# Fitting a minibinder to an oily helix with charged edges

A helix that displays greasy side chains among lysines and arginines poses a chemical problem. A binder has to cover the hydrocarbon while leaving nearby polar groups with partners or access to water. Such a helix, with a neighboring strand and loop, forms this site on UPF0102 protein HY845_03600 from Candidatus Berkelbacteria.

Target sequence: MTKVRKSLGRVGETLAAKLLQKKGHQILALNLRSKLGEIDILSKEGRTIVVTEVKTKTSDFFGAAIEMITPVKQRKLVLLTHHLQAQYKTNNVRIDVVAVDNAGSEPRLTHHKGVIEYHG

The starting 88-residue minibinder: LEDVDVERYYPGDPTSRRIFRDFVRNLRELYRAFREEVADSPNGEELVRRFERAYERFVEGVLRPARRGEPTDDPFLFAYRELFRLLQ

The predicted pose of the binder on its target:
Amino acid sequence: MTKVRKSLGRVGETLAAKLLQKKGHQILALNLRSKLGEIDILSKEGRTIVVTEVKTKTSDFFGAAIEMITPVKQRKLVLLTHHLQAQYKTNNVRIDVVAVDNAGSEPRLTHHKGVIEYHG
Amino acid sequence: LEDVDVERYYPGDPTSRRIFRDFVRNLRELYRAFREEVADSPNGEELVRRFERAYERFVEGVLRPARRGEPTDDPFLFAYRELFRLLQ
Repeated sequence: MTKVRKSLGRVGETLAAKLLQKKGHQILALNLRSKLGEIDILSKEGRTIVVTEVKTKTSDFFGAAIEMITPVKQRKLVLLTHHLQAQYKTNNVRIDVVAVDNAGSEPRLTHHKGVIEYHG
Repeated sequence: LEDVDVERYYPGDPTSRRIFRDFVRNLRELYRAFREEVADSPNGEELVRRFERAYERFVEGVLRPARRGEPTDDPFLFAYRELFRLLQ
């Protein structure tokens, strides 16, 4: 089951990328690795660079979208936004979550825009 | 599983083609893992056939809407649902 669950998770991430594409995002990268951490999906919506974390839920957790990202990961994502601002020469960087909700009888994707507040 | 020539799909749209390629690759990896997991199961052959049928429906679902430009169900989500059910 561990290999099966891992592979199913990767399928879920690709599904989230397709959702964002249907919403007009230009997908720039999938599963981007760096010293500051991994980005599940990097995309562009208009002039905004968007970092999207994909979270798969099989329970009835209904907390705020920010709670889907650990405080440690949130801190790493903020550092990543500063790097991306410099790389793409823009202040317009946003962090989103796509939740793959498996709690019901059928999977459902929910896109949460701008889930991390930061001041920098 | 039937090989899919992913390079023939989404002409002029390399991003969609890459997403499709990754999806197919991930499904084929999942098939191999699933087949190994159920190899000694009493109903393993039936479970493998169910996976194969879900894969075929996904491939056909992508091909048919792309050819006709018709609105249709999301075949990517359909494949994910079928695989989730198999893990129950």

The binder meets the site mainly through its helices 1 and 3, and each trial alters the best design so far. All structures and outcomes here are computed, with none measured in the lab.

## The central helical face

Against the starting design, trial 1's F76I, Y80F and F84Y lower predicted affinity. In helix 3, I76 adds contact with target L15 and Y84 with target L8, but F80 loses both L8 and the tyrosine's hydrogen bond to target N102. That lost bond is a plausible cost, though the three changes cannot be separated.

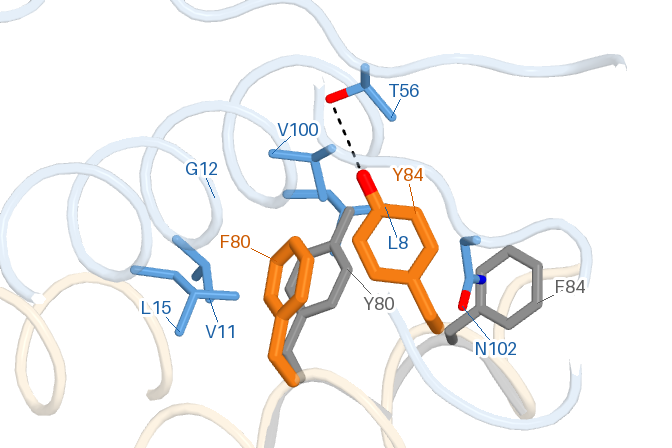
Y80F and F84Y near target L8, V11, L15 and N102, with old side chains gray, new ones orange and target residues blue. Here and below, any dashes link polar atoms that lie close in one sampled model; some don't hold up in repeat predictions, and the text doesn't count them.

Trial 2 is L30Y, in helix 1. Predicted affinity worsens. The tyrosine keeps leucine's contacts with target V4 and S7 and reaches L8, but binder L27, L77 and L87 each lose a hydrophobic contact. The larger ring may prop the surfaces apart.

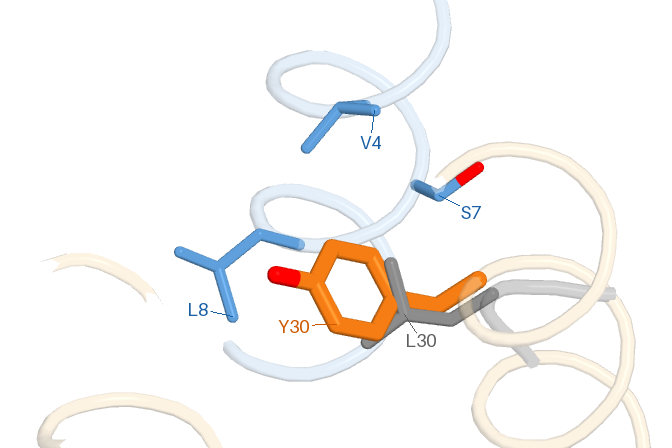
L30Y beside target V4, S7 and L8.

With F23I and E29D in trial 3, modelled binding suffers. Both sit in helix 1, where F23 rests on target V11 and T14 and E29 grazes S7. The variant cannot be placed reliably, so its contacts and the cause remain uncertain.

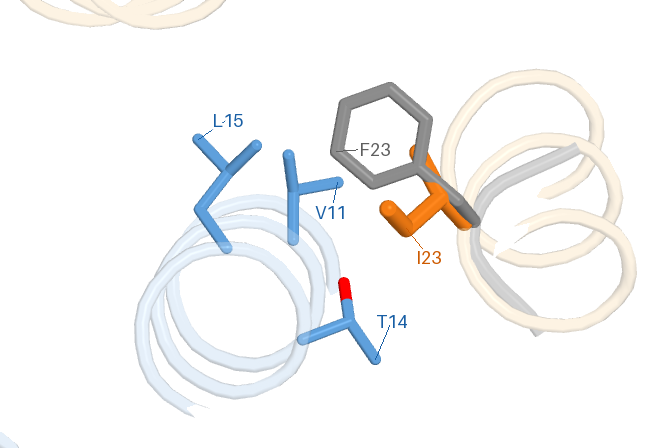
F23I beside target V11, T14 and L15.

Trial 4's variant, L30H with E36D and F76A, is predicted to bind far worse, and its placement is also doubtful. It makes the side chain against target V4 more polar, shortens an acid near K3 and removes the ring against K18. Lost hydrophobic cover could explain the drop, but no single change can be blamed.

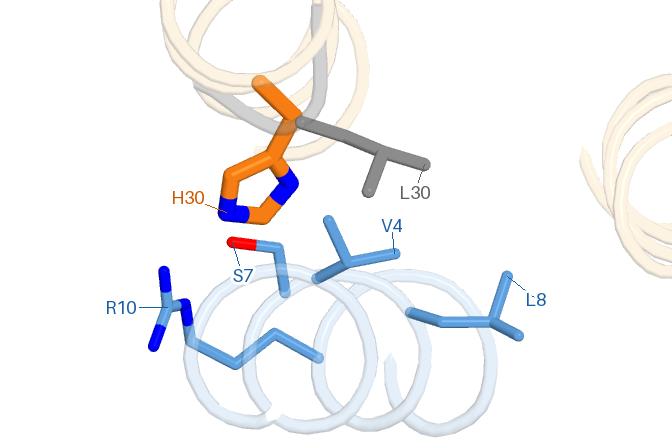
L30H near target V4, S7, L8 and R10, with the variant laid onto the earlier design's pose.

## The flanks of the helical face

In trial 5, L77R raises predicted affinity and is carried forward. This helix 3 leucine lies against target L15. Arginine keeps that contact while reaching target P107 and hydrogen bonding to its backbone. A long hydrocarbon stem with a polar tip seems well suited to the border between helix and loop.

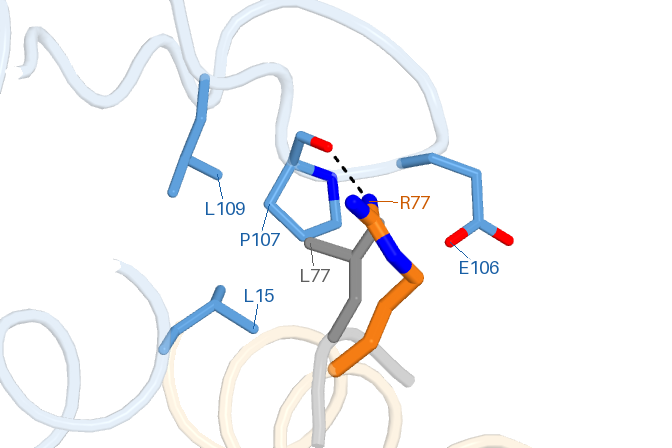
L77R among target L15, E106, P107 and L109.

Trial 6 combines R21K, D22Q and S41E. Computed affinity worsens. Binder positions 21 and 41 have no lasting target contact before or after, and Q22 touches target L30 just as the aspartate does. The contacts do not explain the decline.

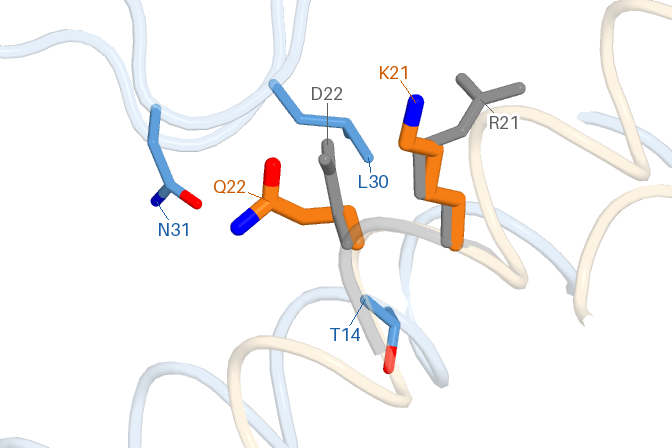
D22Q and R21K, with target T14, L30 and N31.

With S16D in trial 7, predicted binding suffers. The helix 1 serine hydrogen bonds to target K18 and Q21. Aspartate keeps the Q21 bond and forms a salt bridge with K18, but binder I19 loses its contact with that lysine. An exposed salt bridge may not repay the disturbed packing.

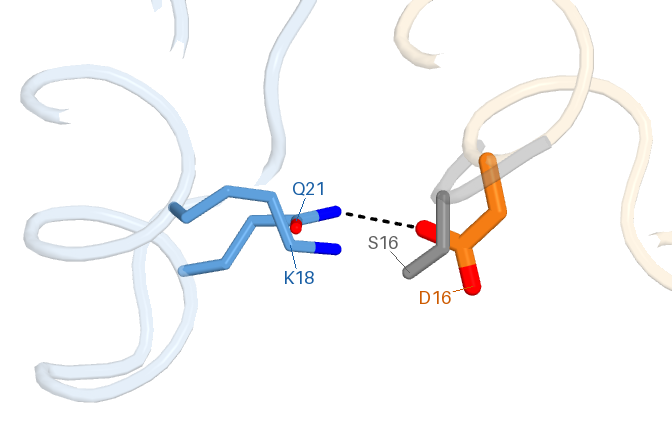
S16D beside target K18 and Q21.

The F76K variant of trial 8 is expected to bind far worse. In the best design so far, the ring spans target T14, L15 and K18. Lysine retains only T14, and several other contacts disappear despite a new salt bridge from binder E29 to target R10. It probably covers the patch poorly and brings positive charge too near K18.

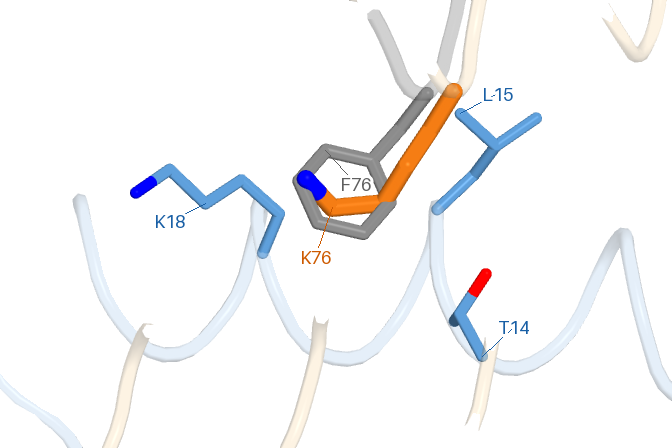
F76K beside target T14, L15 and K18.

## Along the target's loop

Trial 9's R81F sharply lowers predicted affinity. The helix 3 arginine lies along target E106 and P107 and forms a salt bridge with E106. Phenylalanine touches both and adds S105, but cannot pair with the acid. Binder R85 also loses its hydrogen bond to the backbone of target S105.

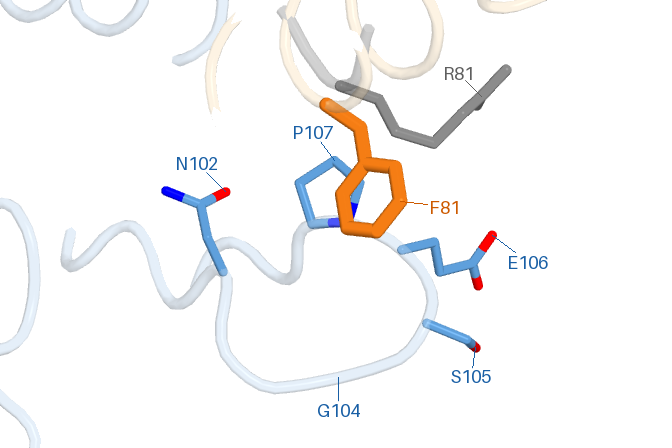
R81F against the target loop, including S105, E106 and P107.

Trial 10 tries R81H. Modelled affinity worsens, though less steeply. Histidine touches target E106 and hydrogen bonds to the S105 backbone, but the salt bridge, the P107 contact and binder R85's bond are gone. Together, the two replacements suggest that a polar group offers partial compensation, while arginine's charge and reach serve best.

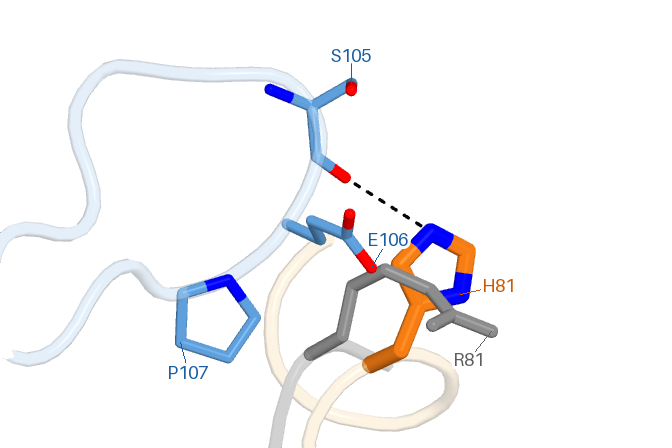
R81H beside target S105, E106 and P107.

When trial 11 pairs I19L with Y80F, predicted binding suffers. In helix 1, L19 keeps target A17 and K18 but gives up T14. F80 again loses target L8 and the hydrogen bond to N102. The repetition points toward a role for the hydroxyl, although Y80F is never tested alone.

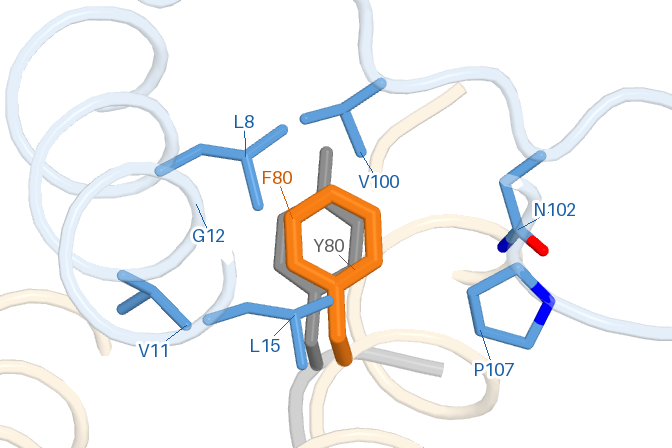
Y80F among target L8, V11, G12, L15, V100, N102 and P107.

## The rim of the interface

Trial 12's D13E variant is predicted to bind worse. Either acid in this binder loop only skims target Q21, and binder I19 actually gains contact with target I27. Nothing in these contacts accounts for the result.

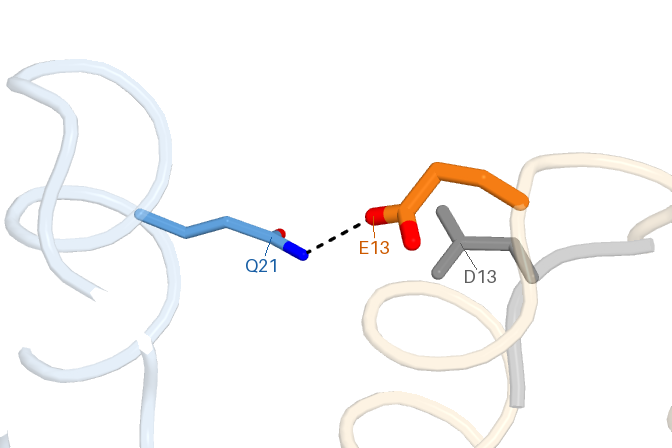
D13E near target Q21.

In trial 13, E29A, L83M and L87I together raise predicted affinity, and all are kept. A29, like the glutamate, only brushes target S7. In helix 3, M83 edges up to target L8, while I87 holds V4 but loses L8. Binder I19 also picks up target I27. Subtle repacking may be responsible, but no one change earns the credit.

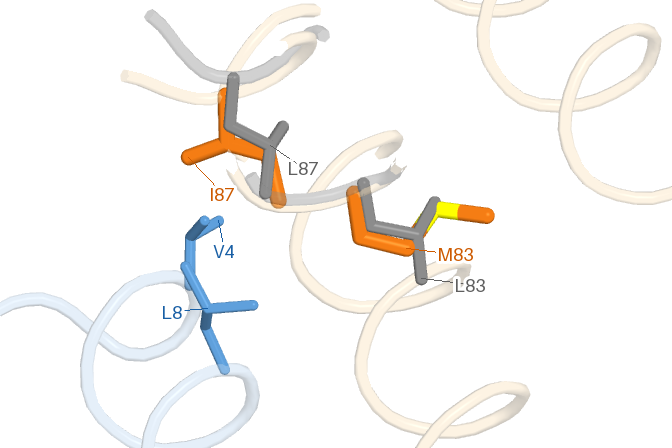
L87I and L83M near target V4 and L8.

Trial 14 brings D22Q and Q88H. Computed affinity improves, and both carry forward. The longer, neutral Q22 adds target T14 to its contact with target L30. The terminal H88 stays loosely near target R5 and now grazes L8. Since D22Q also appears in the weaker trial 6 variant, its own contribution remains unsettled.

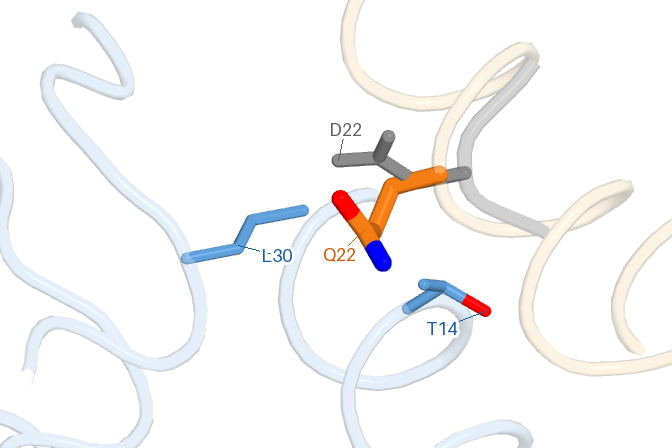
D22Q beside target T14 and L30.

## Across the middle of the target's helix

With F23M in trial 15, predicted binding improves, making this the best design so far. Methionine keeps the ring's contact with target T14 and gives up V11, while binder T15 gains target I27 and binder I19 gains T14. A slimmer, flexible side chain may let helix 1 settle more comfortably.

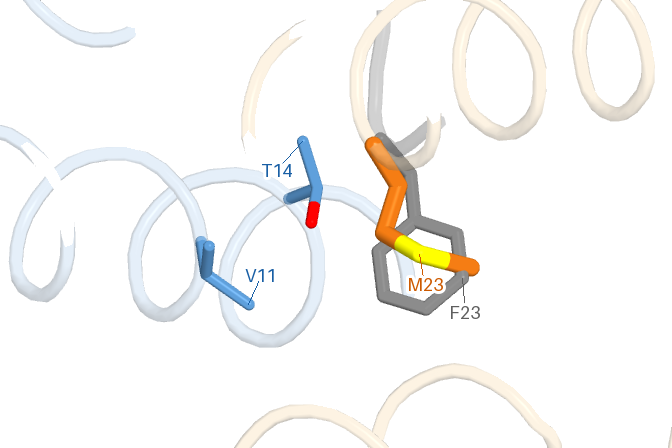
F23M beside target V11 and T14.

Trial 16's N26D variant is predicted to bind about as well, and is not adopted. The helix 1 asparagine touches target R10 and V11 and hydrogen bonds to the R10 backbone. Aspartate retains only the packing against R10. Attraction to that arginine might offset the losses, though no salt bridge appears.

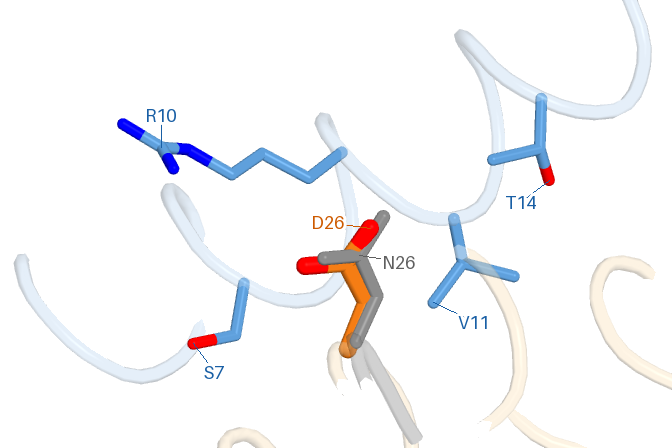
N26D near target S7, R10, V11 and T14.

In trial 17, Y80R greatly lowers predicted affinity. Tyrosine fills a pocket lined by target L8, V11, G12, L15, V100 and P107 and hydrogen bonds to N102. Arginine keeps only L15 and P107. Binder F84 gains target V11 and L15 while binder I19 loses much of its packing, suggesting that the binder shifts because this oily pocket accommodates a charge poorly.

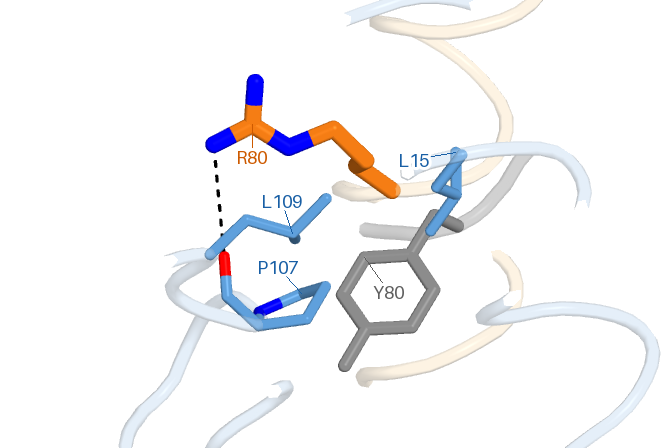
Y80R near target L15, P107 and L109, with the old binder laid onto the new pose.

## The interface as a whole

The best design overall comes from trial 15 and carries D22Q, F23M, E29A, L77R, L83M, L87I and Q88H. Its interface is modelled with confidence, and its predicted binding is far better than the starting design's.

Final sequence: LEDVDVERYYPGDPTSRRIFRQMVRNLRALYRAFREEVADSPNGEELVRRFERAYERFVEGVLRPARRGEPTDDPFRFAYREMFRLIH

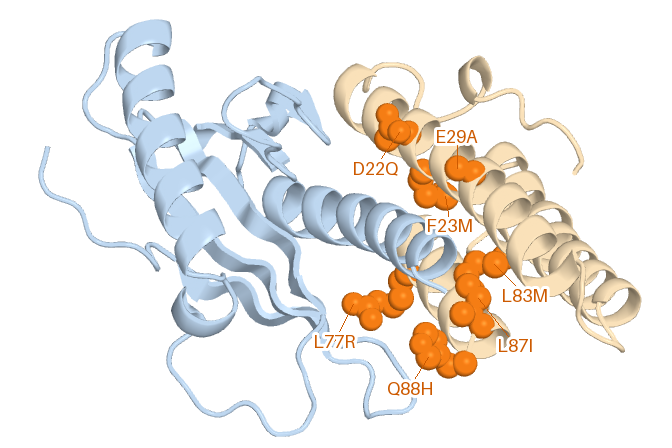
The final complex, with the target pale blue, the binder pale orange and side chains that differ from the start as orange spheres.

The predictions favor a hydrophobic center with polar partners along the target's loop. On binder helix 3, that means tyrosine at 80 to fill the pocket and reach target N102, and phenylalanine at 76 to cover target T14, L15 and K18. Arginine suits both 77, for the target P107 backbone, and 81, for the charge on target E106.

On binder helix 1, they favor leucine at 30 against target V4, methionine at 23 against target T14, and a small neutral serine at 16. Isoleucine at 19 packs broadly, though it is never varied alone, and position 26 accepts either asparagine or aspartate.

The changes to avoid are positive charge at binder 76 or 80, a bulky ring at 30, an acid at 16 and loss of the arginine at 81. A new contact or salt bridge deserves caution whenever neighboring residues lose their packing to make room for it.